The target is A-type ATP synthase subunit F from Thermoplasma acidophilum.

Target sequence: MESCITVIGERDVVLGFRLLGIQHTIIAEGKDLLKKFLEVFQNPQCNIIIVSENVKNMMDKRTLRSVEISSKPLVVFIPLPGVREEETIEEMAKRILGIDIGNV

Starting nanobody, numbered sequentially along its chain: QVQLQESGGGLVQAGGSLRLSCAASGYISSIAATGWYRQAPGKEREFVAAITAGGSTTYADSVKGRFTISRDNAKNTVYLQMNSLKPEDTAVYYCAALSLGSGSFDLYWGQGTQVTVSS

Folding the sequences together gives this model.
Amino acid sequence: MESCITVIGERDVVLGFRLLGIQHTIIAEGKDLLKKFLEVFQNPQCNIIIVSENVKNMMDKRTLRSVEISSKPLVVFIPLPGVREEETIEEMAKRILGIDIGNV
Amino acid sequence: QVQLQESGGGLVQAGGSLRLSCAASGYISSIAATGWYRQAPGKEREFVAAITAGGSTTYADSVKGRFTISRDNAKNTVYLQMNSLKPEDTAVYYCAALSLGSGSFDLYWGQGTQVTVSS
């Protein structure tokens, strides 16, 4: 398992992360989102998976808990706009992705 | 609220050059990356090039060595210099900007500019 990032999500999620220079991306929507996510989670190439928050509603509670506590790979959910008040997406991008944004 | 305006598209013969511009306005301080996608008729929109706020650049393999992305921060404008153009480069080119701020992941698009490369 390598030190890299896989992004899984809807088209605009993936296209946004491609602008940040991430090459390991999977466009998946609807029913295919859960299937693709679980395939990657169970046999990860990268130590970090960034996935659309929409996948949370597709997992039973036991499976979701297993994903949330995983550290290898670490799974980060991309929140829907206007829902989260925790760490800003800017702070997360810097911490997890190593990406300088803003005035640098 | 970020607005993107592309310019610089047109008709050019194979082997020629064009420079596309993408001027950003509105709440631009949160822009983490700006870049270009292109879409030919009947095909999916494909990545071309991007530049991050920190200055890192990324290119699709099909354009490496021919296209150069750059940024003029004073004008809030990102440029795509396209050299050695081929008929395969014919597409509508879309500027895209990723804004990361206030708990939000927002991807903004311009209206597109047509590039046509004749053989």

None of these binders has been made or tested; their structures and binding effects are all predictions.

How does A53→R, in the binder's CDR2, change binding to the target? It leaves predicted binding about as it is. Alanine rests against target I101. Arginine keeps that contact, adds a hydrogen bond to the I101 backbone and reaches target G102, but with no evident benefit. The starting sequence remains the working design, on which the next mutation is made.

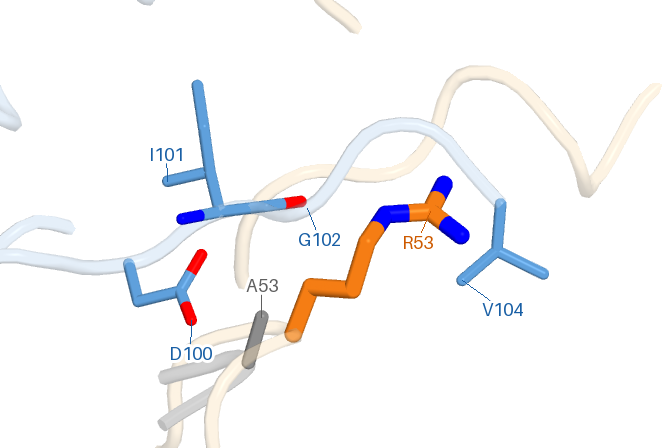
A53→R beside target I101 and G102, with the old side chain gray, the new one orange and target residues blue. Only one of the repeated predictions is pictured each time, with dashes for its possible hydrogen bonds; the text follows the consensus of the predictions, so the two can differ.

Would A53→Q be a step backward for this binder? No, the prediction is more like standing still. Glutamine only grazes target I101. Since neither closer nor looser contact changes the result, position 53 seems to contribute little, and it stays alanine.

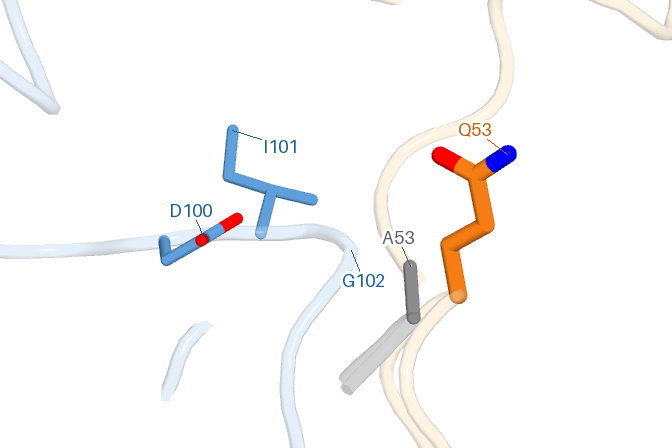
A53→Q near target D100, I101 and G102.

Would you expect F105→W, in CDR3, to destabilise the complex? No, the complex is predicted to be more stable. Phenylalanine lies against target V13, G16, F17, I78 and I89. Tryptophan keeps the helix contacts at V13, G16 and F17 and trades the others for target loop residues L80 and P81. It also hydrogen-bonds to the backbone of target P79, while its own backbone pairs with target G82. The larger ring, with its NH donor, probably bridges helix and loop better. W105 enters the working design.

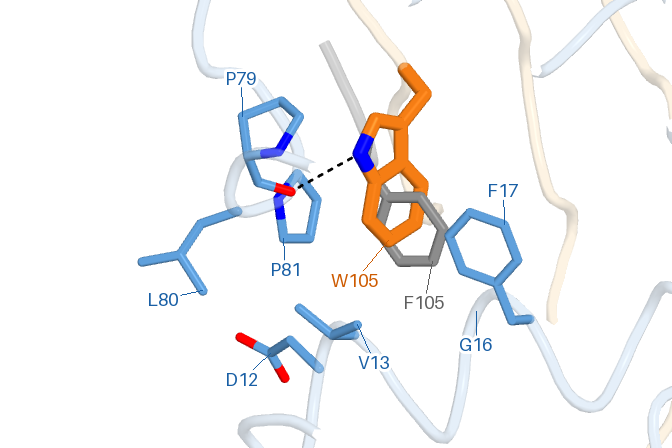
F105→W among target V13, G16, F17, P79, L80 and P81.

What is the binding consequence of combining A32→W, A50→I and W105→Y? Greatly reduced binding is predicted. Beforehand, A32 in CDR1 brushes target L20, A50 in CDR2 sits against target L19, and W105 spans helix and loop. The variant cannot be placed reliably on the target, so its contacts explain nothing and no single mutation takes the blame. None is kept.

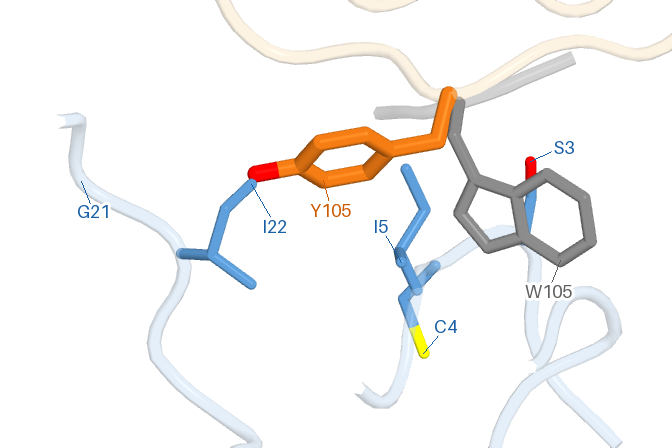
W105→Y with target S3, C4, I5, G21 and I22, the old binder overlaid on the new pose.

Is binding better after A50→Y alone, or not? Not: it is predicted to be far worse, and no dependable bound arrangement emerges. Alanine's methyl group meets target L19 directly, so a plausible reading is that a tyrosine ring has no room there. A50 stays.

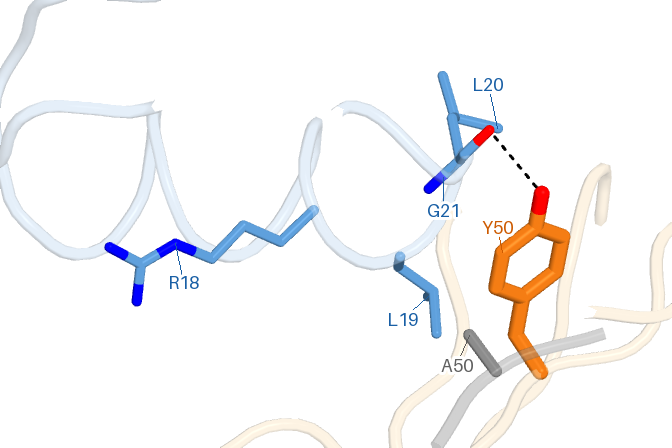
A50→Y near target R18, L19, L20 and G21.

What does L98→H, in CDR3, do to binding? It boosts predicted binding. Leucine touches target G16 and L20. Histidine extends this to F17 and L19 and hydrogen-bonds to the G16 backbone, which has no side chain to shield it. Elsewhere, binder E44 gains a salt bridge with target R11, and binder R45 no longer sits near that like charge. The benefit may come from the local fit, these wider shifts, or both. H98 is carried forward.

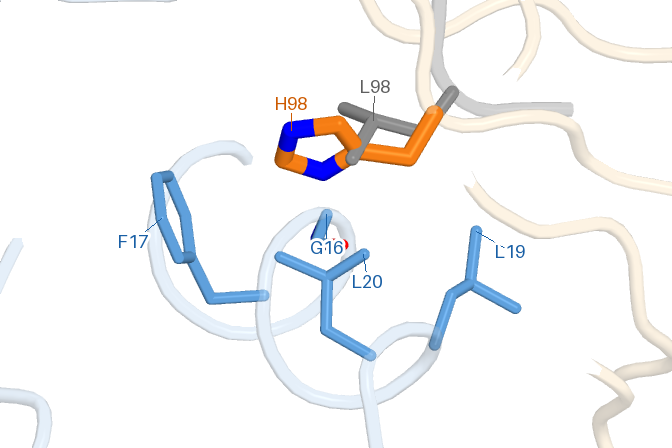
L98→H against target G16, F17, L19 and L20.

Would A50→I, G103→V and W105→F together set the binder back? Yes, predicted binding worsens sharply. The mutations enlarge the residue facing target L19, replace a flexible CDR3 glycine near target P79 and remove tryptophan's ring NH. There is no trustworthy model of this complex to interpret. Crowding at position 50 would fit the earlier designs that enlarge it, but is not isolated here. The working design is unchanged.

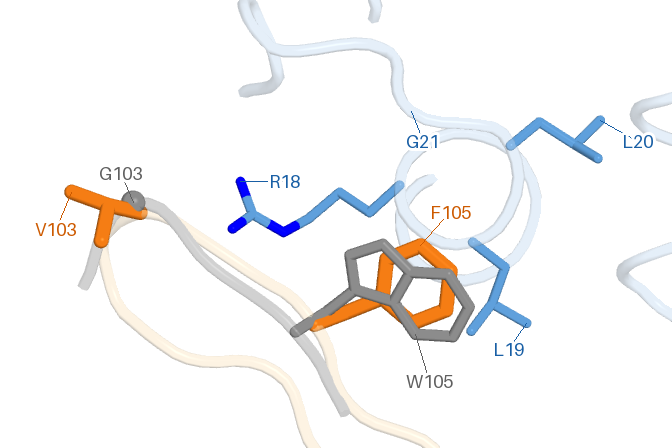
W105→F and G103→V with target R18, L19, L20 and G21, the old binder overlaid on the new pose.

Should H98→V be expected to destabilise the complex? No, computed stability stays about the same. Valine gives up the hydrogen bond to target G16 and the contact with F17, yet still covers G16, L19 and L20. This suggests that histidine's hydrogen bond is dispensable and that a compact nonpolar group can serve as well. With no clear gain, the working design keeps H98.

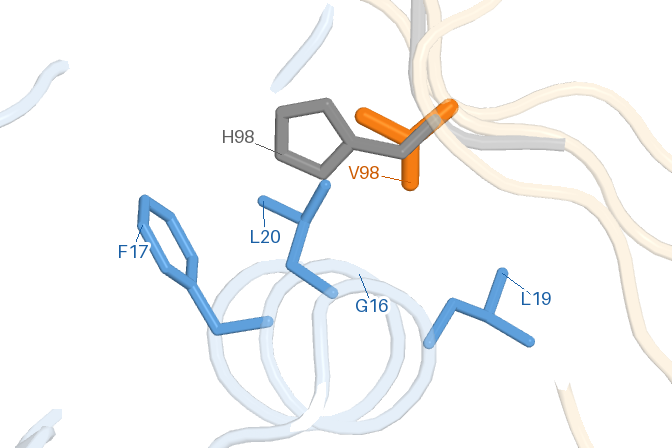
H98→V against target G16, F17, L19 and L20.

How would you sum up the effect of S102→Q in CDR3? Predicted binding is essentially unaltered. Serine has no consistent partner, whereas glutamine makes hydrogen bonds involving target R84 and E90. Meanwhile, binder H98 loses its packing against target G16, and binder W105 its packing against target P79. Gains and losses may cancel, and polar contacts must also compete with water. S102 stays.

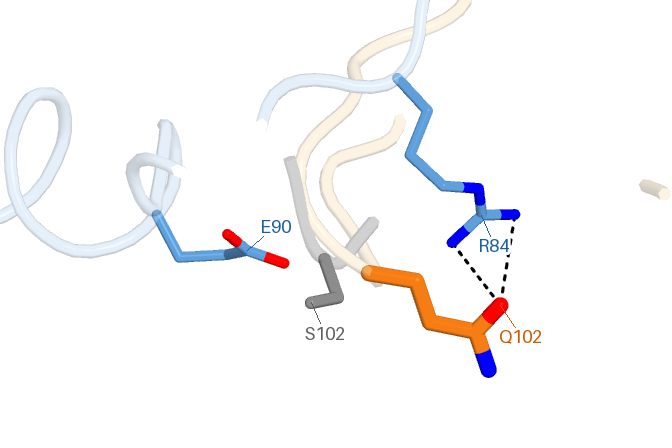
S102→Q with target R84 and E90, the old binder overlaid on the new pose.

Does G35→F, in CDR1, improve binding, or not? It does not; the prediction is far worse. Glycine makes only glancing contact with target L19, and the variant finds no convincing position on the target. A phenyl ring may crowd the interface or disturb the nanobody's own fold, though contacts cannot settle this. G35 stays.

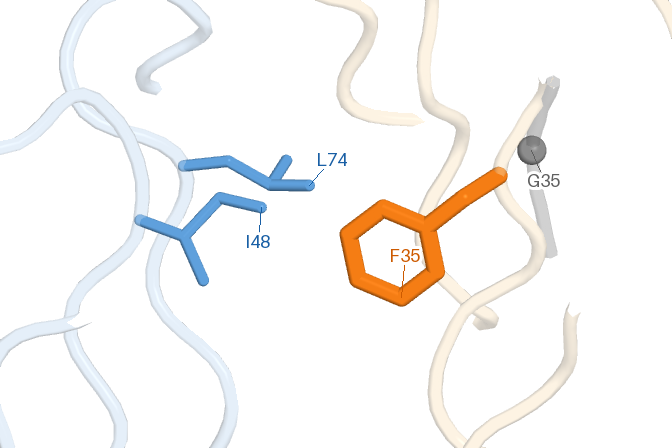
G35→F with target I48 and L74, the old binder overlaid on the new pose.

How do A33→G, H98→V and D106→N jointly change binding? They boost it slightly in the prediction. G33 in CDR1 largely relinquishes alanine's contact with target L19 and L20, while V98 covers both along with target G16. The hydrogen bonds from binder H98 to target G16 and from CDR3 residue D106 to target G82 disappear, but binder G103 gains a backbone hydrogen bond with target E85. CDR3 may be settling differently, although no one mutation can be credited. All three join the working design.

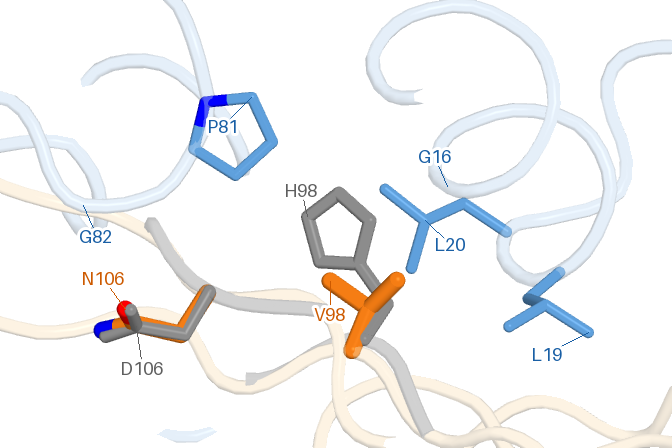
H98→V and D106→N with target G16, L19, L20, P81 and G82, the old binder overlaid on the new pose.

Would G33→A, S102→R and N106→S be a step backward? Yes, modelled binding worsens. A33 regains target L19 and L20, R102 forms a salt bridge with target E91 and a hydrogen bond with R84, and S106 remains marginal. However, binder E44 loses its salt bridge with target R11, and binder R45 approaches that positive charge. Such losses may outweigh the local gains. The design is set aside.

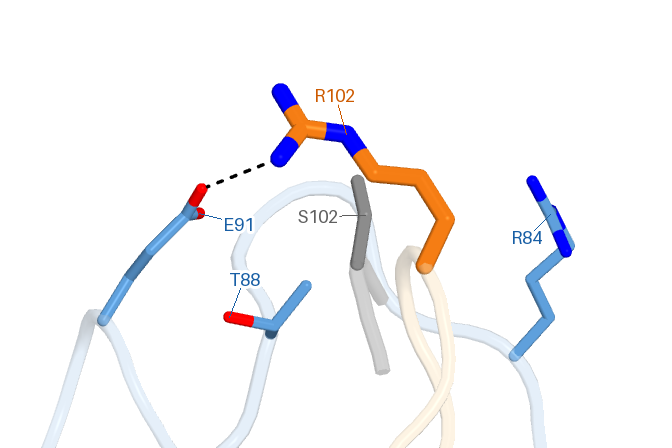
S102→R near target R84, T88 and E91.

Would you expect V98→F, L100→I and G101→Y, all in CDR3, to loosen the complex? No, its predicted stability hardly moves. F98 adds target F17, and I100 adds target I89 and E90 while retaining I101. Y101 merely skims target E90. Against this, binder W105 loses target G16 and binder L107 loses target D12, so the extra bulk seems mainly to redistribute contact. None is adopted.

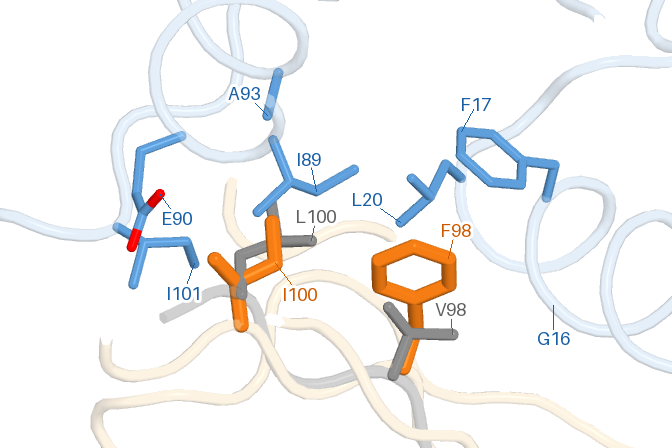
V98→F and L100→I among target G16, F17, L20, I89, E90 and I101.

What is the consequence of G103→S for binding? It is predicted to be about unaltered. Serine preserves the backbone hydrogen bond with target E85 and adds a hydrogen bond to target R84. The salt bridge from binder E44 to target R11 is lost, perhaps offsetting that. G103 stays.

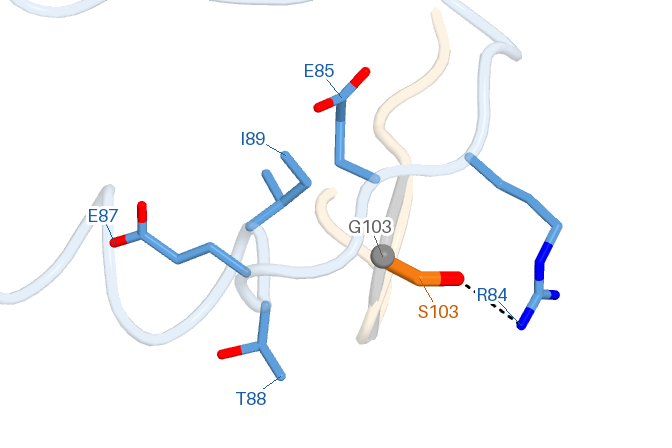
G103→S beside target R84 and E85.

Is binding better after W105→Y? No, it is predicted to be worse. Tyrosine finds hydrogen bonds to the target helix backbone at D12, V13, G16 and F17, but loses tryptophan's bonds to target P79 and G82 and its packing against G16, L80 and I89. Polar contacts with the helix apparently cannot replace that broad fit. W105 stays.

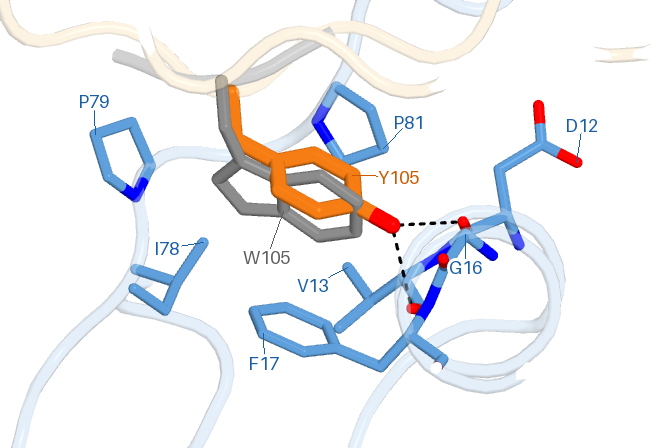
W105→Y with target D12, V13, G16, F17 and P79, the old binder overlaid on the new pose.

What do V98→F, G103→N and W105→I do to binding? Together they erode predicted binding. F98 trades target L19 for F17, and N103 engages target E85 and E86. I105 touches target I78 and P79 and keeps the backbone bond with G82, but no longer reaches V13, G16 or F17. Losing the large ring is a likely cause, though this design does not isolate it. The mutations are dropped.

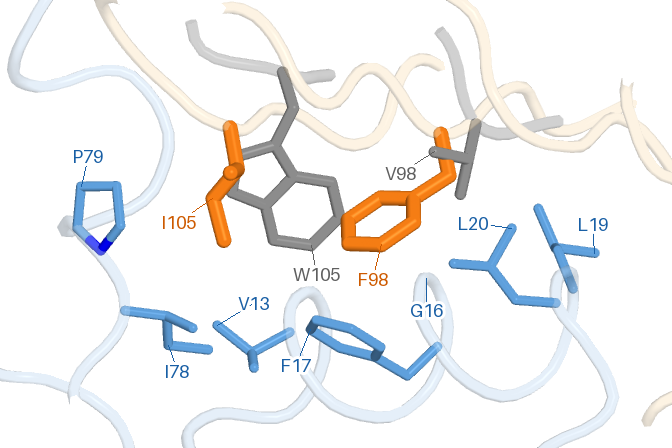
W105→I and V98→F among target V13, G16, F17, L20, I78 and P79.

Would W105→Q be a step backward? Yes, computed binding worsens greatly. Glutamine hydrogen-bonds to the backbone of target V13 but retains none of tryptophan's packing, and binder G103 loses its bond with target E85. A flexible polar side chain seems poorly suited to this largely nonpolar site. The working design keeps W105.

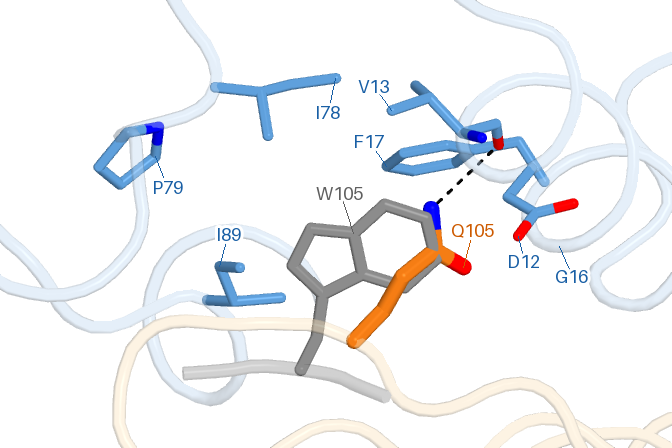
W105→Q among target V13, G16, F17, I78 and I89.

Would you expect W105→F to destabilise the complex? Yes, the modelled complex is less stable. Phenylalanine still meets target V13, G16, F17, I78 and I89, and its backbone bonds to target P79. It loses target L80, P81 and G82, supporting the idea that tryptophan's advantage lies in also holding the loop. The mutation is not kept.

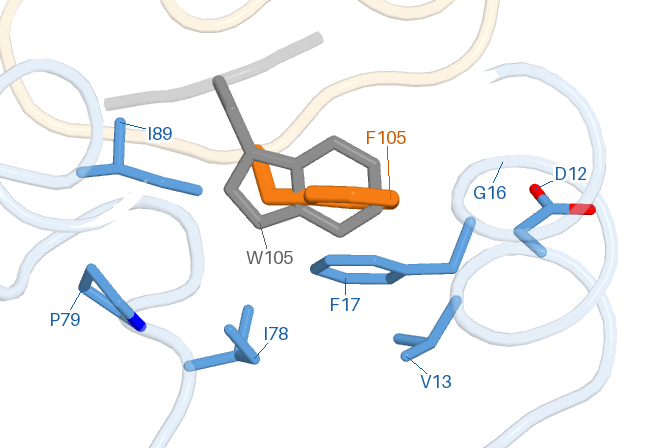
W105→F among target V13, F17, I78, P79 and I89.

The best design overall carries A33→G, L98→V, F105→W and D106→N, and is predicted to bind far better than the starting nanobody.

Its sequence: QVQLQESGGGLVQAGGSLRLSCAASGYISSIAGTGWYRQAPGKEREFVAAITAGGSTTYADSVKGRFTISRDNAKNTVYLQMNSLKPEDTAVYYCAAVSLGSGSWNLYWGQGTQVTVSS

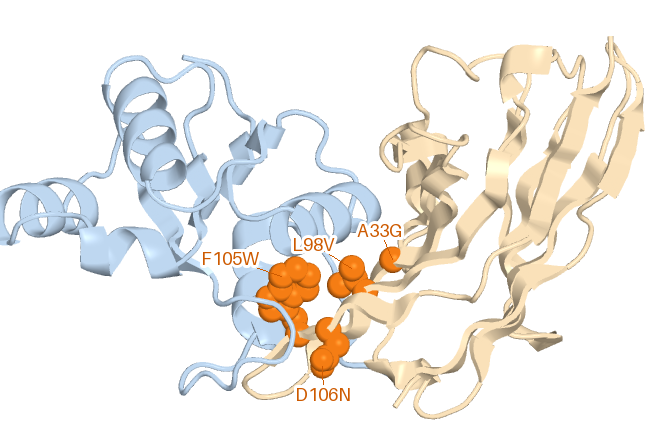
The whole final complex, with the target pale blue, the binder pale orange and side chains that differ from the start as orange spheres.

For this target, the predictions most clearly favor tryptophan at binder position 105, where a broad ring covers target V13, G16 and F17 and hydrogen-bonds to the P79 backbone. Phenylalanine and tyrosine fare worse there, and glutamine far worse. Position 98, facing target G16, L19 and L20, is more permissive, with valine and histidine doing about equally well. Around them, the binder's aromatic framework residues Y37, F47 and W109 cover target L15, R18 and L19, and its nonpolar L100 and L107 meet target I101 and P81, respectively. Binder E44 pairs with target R11, and the backbone at position 103 with target E85.

The predictions also favor keeping binder G35 and A50 small, so avoid aromatic rings at these positions beside target L19. Extra hydrogen bonds from positions 53, 102 or 103 bring no clear predicted gain on their own.